# Shaping a Minibinder Against an IS701 Family Transposase

The surface covered on the target, an IS701 family transposase from Thiolapillus sp., comprised a helix near the start of the chain, the edge of a β-strand, and neighbouring loops and helices. An 84-residue minibinder laid its helices over this surface and paired its own strand with the target's.

Target sequence: MFGWTLDSWYMRRIFIESMLARGFDVIGQVQIDTRLYDEPPKRKKGQRGRPRKYGRKYMPKRIAHLKRSMVTLPLYGKEQEVRYRSKVLMAHFLGGRLVRVVWCEFKSESGHWKKAHLLLSTDAKLTPEQIIEAYGERWSIESMFNRNYSPLSA

Starting binder sequence: QPIDFLLDLLELARKNLKKMSPEEKEALYEALREAFDEFFDAMAKRMDARGGGRRRRYIVFRLDSDDPEEFVDHMEEMARRVAQ

A model of the two together, with the target as the first chain:
Amino acid sequence: MFGWTLDSWYMRRIFIESMLARGFDVIGQVQIDTRLYDEPPKRKKGQRGRPRKYGRKYMPKRIAHLKRSMVTLPLYGKEQEVRYRSKVLMAHFLGGRLVRVVWCEFKSESGHWKKAHLLLSTDAKLTPEQIIEAYGERWSIESMFNRNYSPLSA
Amino acid sequence: QPIDFLLDLLELARKNLKKMSPEEKEALYEALREAFDEFFDAMAKRMDARGGGRRRRYIVFRLDSDDPEEFVDHMEEMARRVAQ
Repeated sequence: MFGWTLDSWYMRRIFIESMLARGFDVIGQVQIDTRLYDEPPKRKKGQRGRPRKYGRKYMPKRIAHLKRSMVTLPLYGKEQEVRYRSKVLMAHFLGGRLVRVVWCEFKSESGHWKKAHLLLSTDAKLTPEQIIEAYGERWSIESMFNRNYSPLSA
Repeated sequence: QPIDFLLDLLELARKNLKKMSPEEKEALYEALREAFDEFFDAMAKRMDARGGGRRRRYIVFRLDSDDPEEFVDHMEEMARRVAQ
């Protein structure tokens, strides 16, 4: 039984929902095994049964089919090579809220790709690069609560 | 003060969450929701007073801990910095 782990997920939900209600969005790293789903398939005319809340779960096989992008971004005061995959998906711990997620990998000084990080933004309109740059600055105390982003115009 | 109330509830959670009954946890979570609401409302007002004008505000925060005590530690650190 993981009541303690469930308490952690529930407290994160409360925190994020309170922020959203006050006009804030959150960008942050989440566990690599965060439960993420497609939107459910649209119901057909006359379809019986209860509506499904979630589509298919995103597992490593399905993640690997997403387009991989390669970019160089200014992170921590220098240009760094990053590769990433991204999609807007439903986050289970947020009650199925649509979020943008980014599986990103950074290159080590020795030229090897490091383990993937999973980043999440409650503003699904942010680009993957915006999310990665925000994550790269998260350890700066100045950026925790004073960062303002303007989303790209639609 | 909203910040003091939030800090008191976070400390209560740190010390007691593992020992709480389901009913006690429910009461704690409702109180935390109220404390977060008051805290972020105060924070939003402070940011508005600084003359922003941005459409959305973003907070970068760690969301990758399985441990509620670690989450509480991060929240306490955040709250103390905002109280400055």

All structures and binding outcomes here were predicted by computation, and none was measured in an experiment. Each candidate was made from, and compared with, the best design so far, called the reference.

## The third helix and the loops flanking the strand

The first candidate combined D66A and M75D. For predicted binding, the pair was very harmful. Binder Met75 had rested against target Phe15, while binder Asp66 had only grazed the target. The candidate could not be placed reliably, so its contacts were unknown. Burying a carboxylate beside an aromatic ring was a plausible cost, although neither substitution was tested alone.

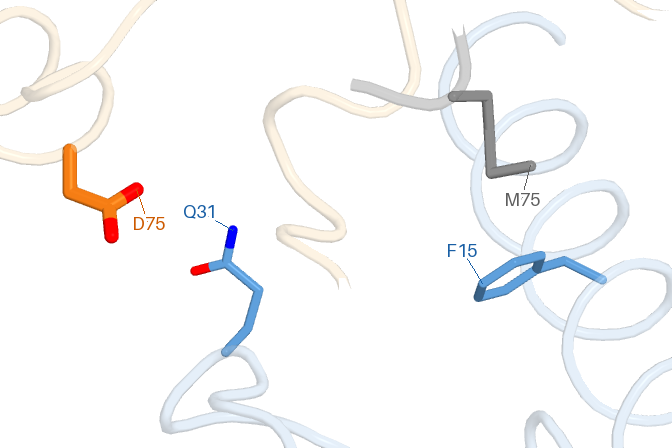
M75D, laid onto the earlier pose near target Phe15 and Gln31, with the old side chain gray, the new one orange and target residues blue. Each close-up shows one of several predicted models, with close polar atoms joined by dashes; a bond that most other predictions lack is treated as absent in the text.

The outcome of R56L was a loss of predicted binding. Arg56, in the loop before the binder's strand, had formed a salt bridge with target Asp25. Leucine merely brushed target Met144 and Phe145, probably a poor exchange for a pair of complementary charges.

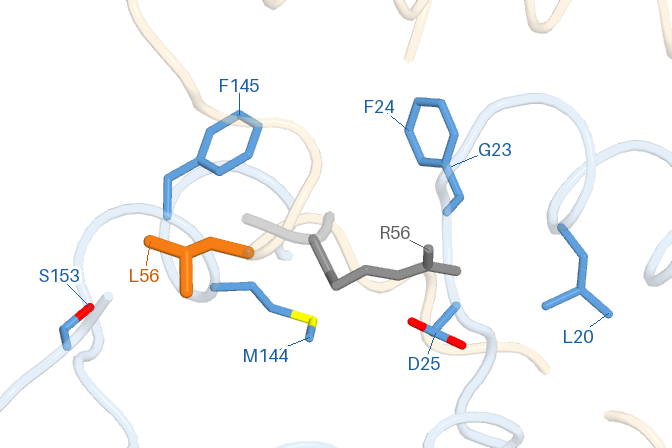
R56L with target Phe24, Asp25, Met144 and Phe145.

The binder bearing D64H was predicted to bind less well than the reference. In the loop after the strand, histidine kept the aspartate's backbone pairing with target Gln29 and its packing against Gln29 and Val30. However, it lost both packing and a hydrogen bond with target Gln31, and binder Ser65 lost its bond to target Ser8. The bulkier ring may have fitted this loop poorly.

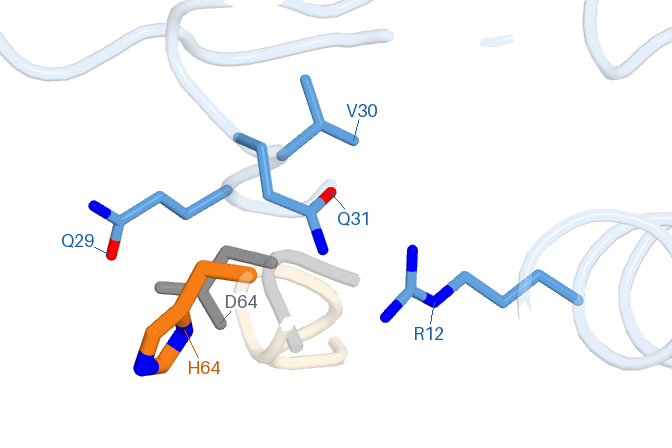
D64H with target Arg12, Gln29, Val30 and Gln31.

For modelled binding, R50M together with R81L was harmful. Neither position, in a binder loop and the third helix respectively, touched the target steadily before or after. Elsewhere, binder Arg56 lost its salt bridge to target Asp25, and binder Ile59 left target Phe24. Removing two positive charges may have acted indirectly, with each substitution's share unknown.

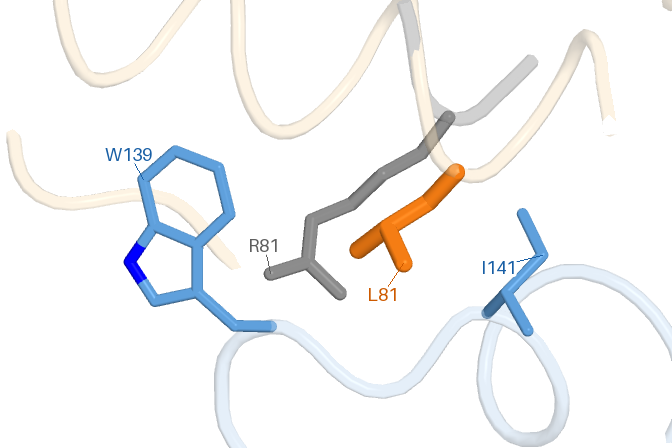
R81L with target Trp139 and Ile141.

P68K resulted in weaker predicted binding. Pro68, in the binder's third helix, had nestled against target Trp4, Ser8 and Met11, whereas lysine only skimmed Ser8. A compact, nonpolar ring apparently suited this patch better than a flexible, charged chain. The starting design remained the reference.

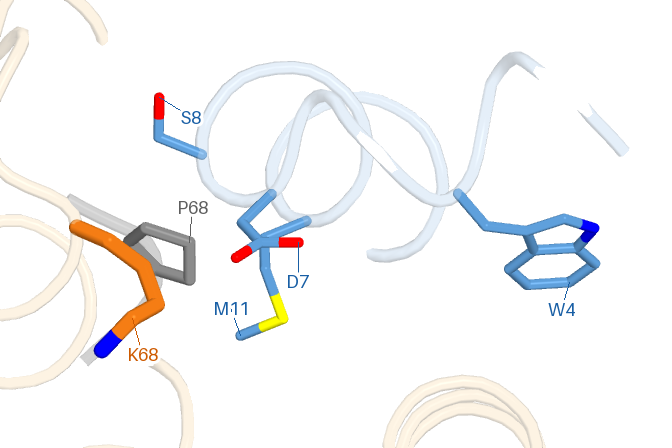
P68K with target Trp4, Asp7, Ser8 and Met11.

## The nonpolar face around target Met11, Phe15 and Phe24

The candidate carrying M43L was predicted to bind better than the reference. In the binder's second helix, methionine had touched target Phe24 and Phe145. Leucine kept only Phe24, while binder Leu32 gained contact with target Met11. A small adjustment of the helix may have helped, though the contacts gave no clear explanation. M43L was carried forward.

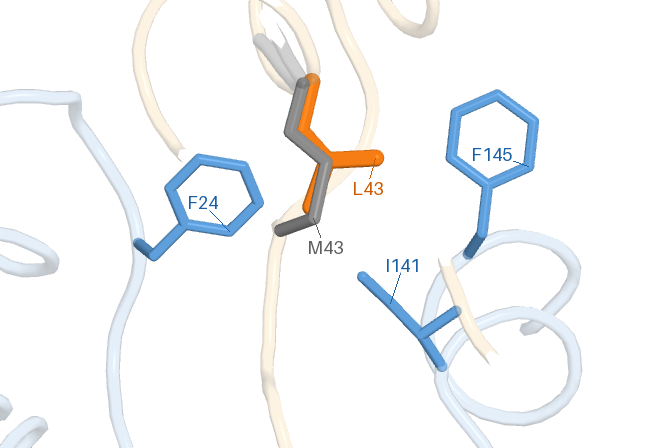
M43L with target Phe24, Ile141 and Phe145.

For predicted binding, F71L was beneficial. Phe71, in the binder's third helix, had lain against target Met11, Arg12 and Phe15; leucine met Ser8, Met11 and Arg12. Binder Leu63 also reached target Gly28, and binder Met75 reached target Met11. The smaller hydrophobic side chain perhaps let its neighbours settle closer. The reference now carried M43L and F71L.

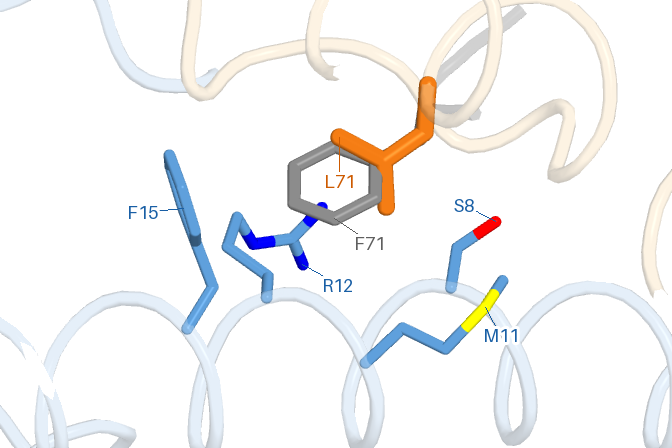
F71L with target Ser8, Met11, Arg12 and Phe15.

Combining A13L and F61L led to a loss of computed binding. Leu13, in the binder's first helix, made a new contact with target Met11. On the binder's strand, Leu61 retained backbone pairing but exchanged the phenylalanine's contact with target Phe15 for Met19 and Val26. Binder Asp37 also lost its salt bridge to target Arg22. Lost aromatic packing was one possible cause, but the two substitutions could not be judged separately, and neither was kept.

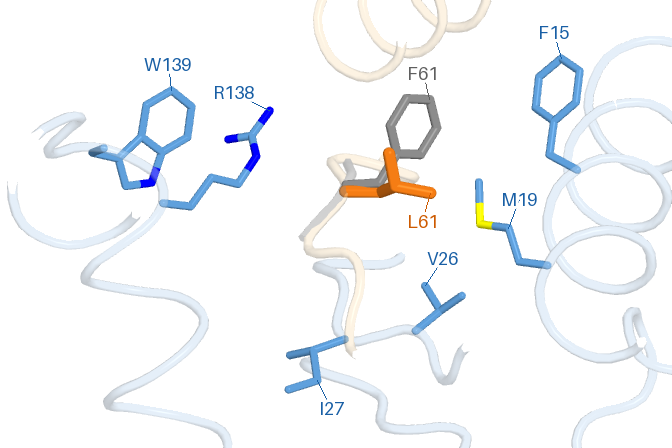
F61L with target Phe15, Met19, Val26 and Ile27.

The binder bearing M78V was expected to hold the target about as well as the reference. Both side chains contacted target Phe15 from the third helix, suggesting that methionine's length was unnecessary here. The reference was unchanged.

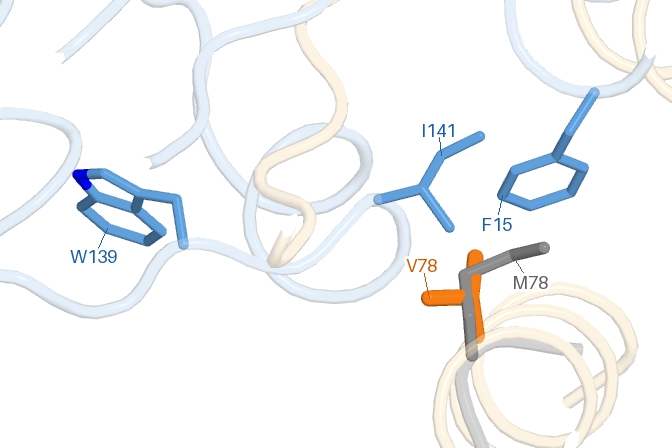
M78V with target Phe15, Trp139 and Ile141.

The next candidate paired the reversion L43M with H74Q. For predicted binding, the combination was beneficial. The restored Met43 had only a glancing contact with target Phe24, where leucine had packed, and binder position 74 made no steady contact as either residue.

The pose shifted, however. Binder Leu17 and Tyr29 gained contact with target Leu6, and Tyr29 bonded to the backbone of target Asp7, while binder Lys18 and Lys25 left target Trp4 and Asp7, respectively. Since leucine had earlier been favored at position 43, it was tempting to credit H74Q, but the reversion could have behaved differently in this background. Both changes entered the new reference.

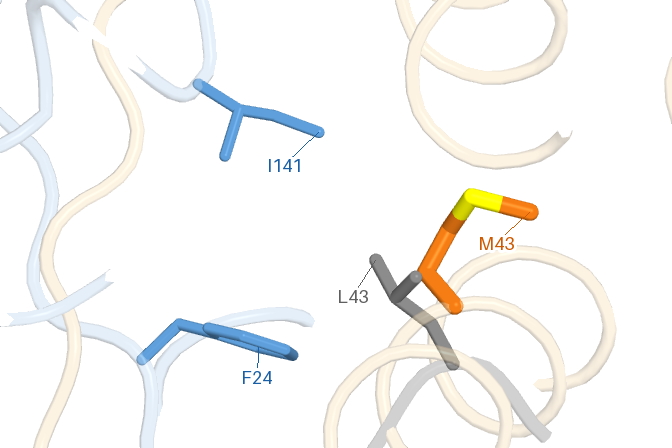
L43M with target Phe24 and Ile141.

## The first and third helices

The outcome of L17G was no real change in predicted binding. Leu17, in the binder's first helix, had covered target Trp4, Thr5 and Leu6, whereas glycine scarcely reached Gly3 and Thr5. New contacts elsewhere, including binder Met47 with target Met144 and binder Val60 with target Tyr135, may have compensated. The reference retained leucine.

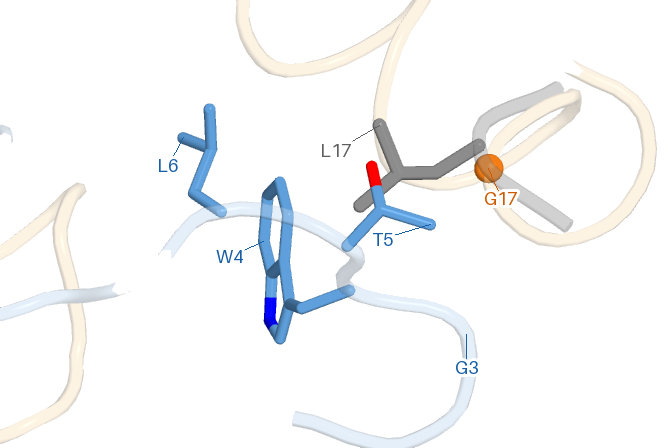
L17G with target Gly3, Trp4, Thr5 and Leu6.

The candidate with M75I was predicted to bind far worse than the reference and was discarded. Isoleucine still touched target Phe15, as methionine had, but the pose moved and binder Leu17 and Tyr29 lost target Leu6. Isoleucine branches close to the backbone and may have been unable to copy methionine's flexible fit. Together with the earlier candidate containing M75D, this suggested a need for both nonpolar character and a particular shape.

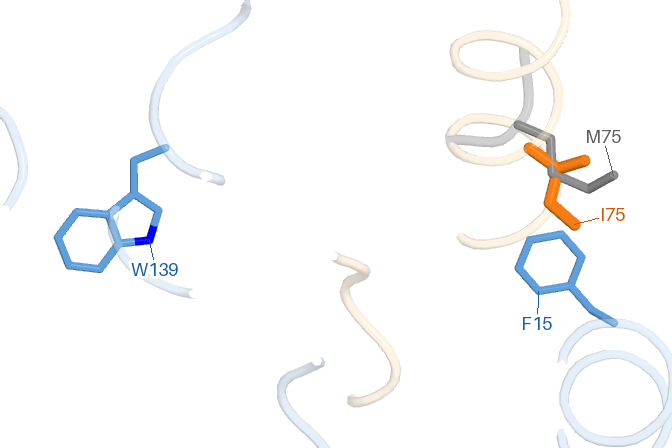
M75I with target Phe15 and Trp139.

For modelled binding, M78K was essentially inconsequential. In this reference, binder Met78 no longer had a steady target contact, and lysine only brushed target Arg138 and Ile141. Like the valine result, this implied a tolerant position at the margin of the interface. The substitution was not adopted.

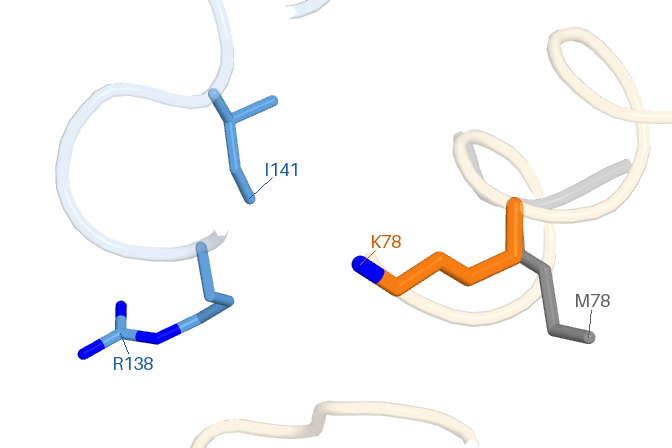
M78K with target Arg138 and Ile141, the old binder laid onto the new pose.

## The aromatic residues of the strand and second helix

Y58V brought a large loss of predicted binding. From the binder's strand, Tyr58 had spanned target Asp25, Ile27, Asp123 and Leu126 and hydrogen-bonded to Asp123. Valine kept only Asp25 and Ile27, and the pose shifted. Although valine generally suits strands, it lacked the reach and hydroxyl group that probably anchored tyrosine here. Tyrosine stayed.

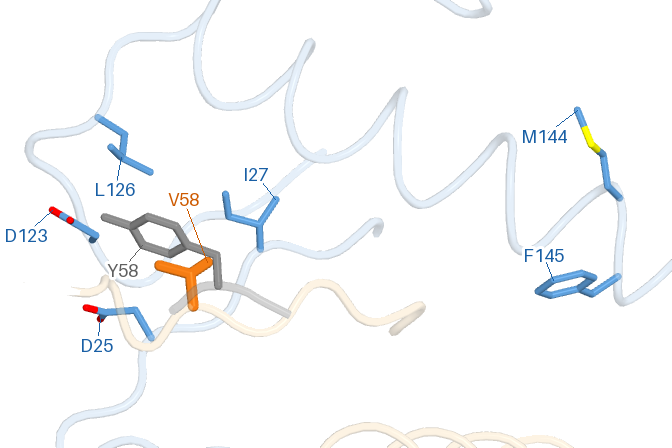
Y58V with target Asp25, Ile27, Asp123 and Leu126.

The binder bearing F40V was predicted to bind much more weakly than the reference. Phe40, in the binder's second helix, had pressed against target Phe15, Met19 and Arg22. Valine touched all of these and Ser18 too, but the binder moved, and its Phe36 lost a backbone hydrogen bond with target Ser18. A small side chain can touch the same neighbours without filling the same space, which likely mattered here. Phenylalanine was retained.

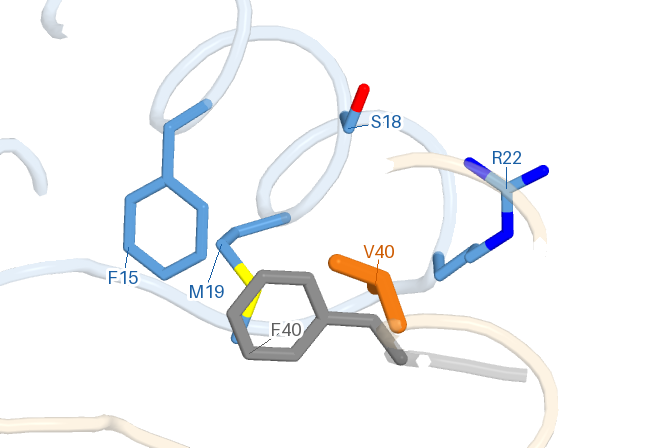
F40V with target Phe15, Ser18, Met19 and Arg22.

For computed binding, F36T was harmful. One turn earlier in the same helix, binder Phe36 had contacted target Met11, Ile14 and Phe15. Threonine lost Met11, and the backbone hydrogen bonds linking binder positions 36 and 37 to target Ser18 disappeared. The smaller, more polar residue presumably covered this hydrophobic patch less well, and it was not kept.

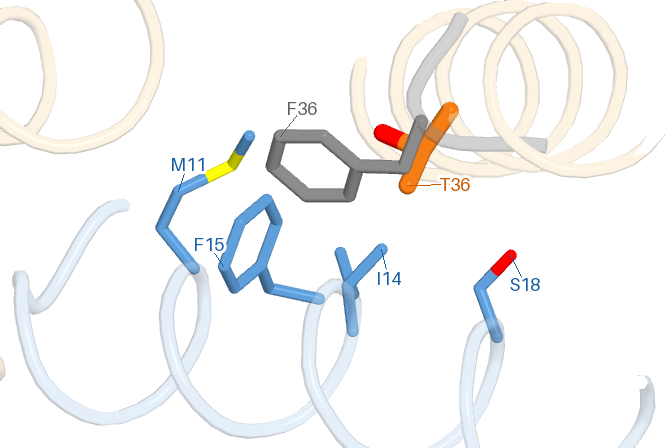
F36T with target Met11, Ile14, Phe15 and Ser18.

## The interface as a whole

The best design was the reference established by L43M with H74Q. Because position 43 had reverted, it differed from the start only by F71L and H74Q, yet its predicted binding was far better, and its interface was modelled with confidence.

Final binder sequence: QPIDFLLDLLELARKNLKKMSPEEKEALYEALREAFDEFFDAMAKRMDARGGGRRRRYIVFRLDSDDPEELVDQMEEMARRVAQ

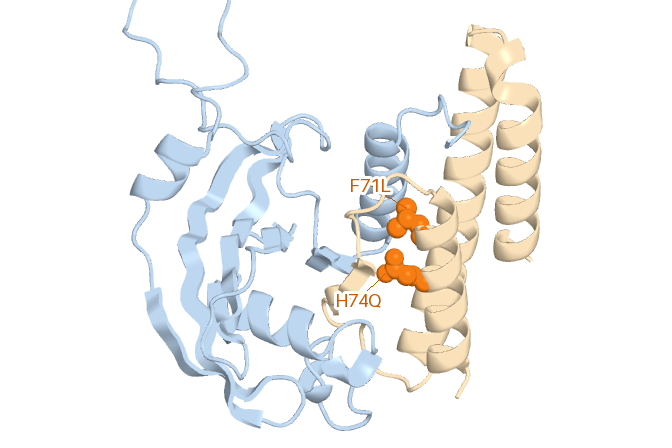
The final complex, with the target pale blue, the binder pale orange and side chains that differ from the start as orange spheres.

The predictions favored a well-fitted hydrophobic cover for target Met11, Phe15 and Met19. On the binder, that meant large aromatic side chains at 36 and 40, compact proline at 68, leucine over phenylalanine at 71, flexible methionine at 75 and, less certainly, phenylalanine at 61. Along the target's strand, they favored backbone pairing with Asp25, Ile27 and Gln29, supported by binder Tyr58 reaching target Asp123 and binder Asp64 beside target Gln31. Arginine was preferred to leucine at binder position 56, although its salt bridge was absent from the final interface.

Binder positions 17 and 78 tolerated the changes tried. The predictions argued against shrinking the aromatic residues at 36, 40 and 58, placing lysine at 68, or introducing branching, and probably charge, at 75. They also cautioned against assuming that residues without target contacts, such as binder Arg50 and Arg81, could be freely replaced with hydrophobic ones.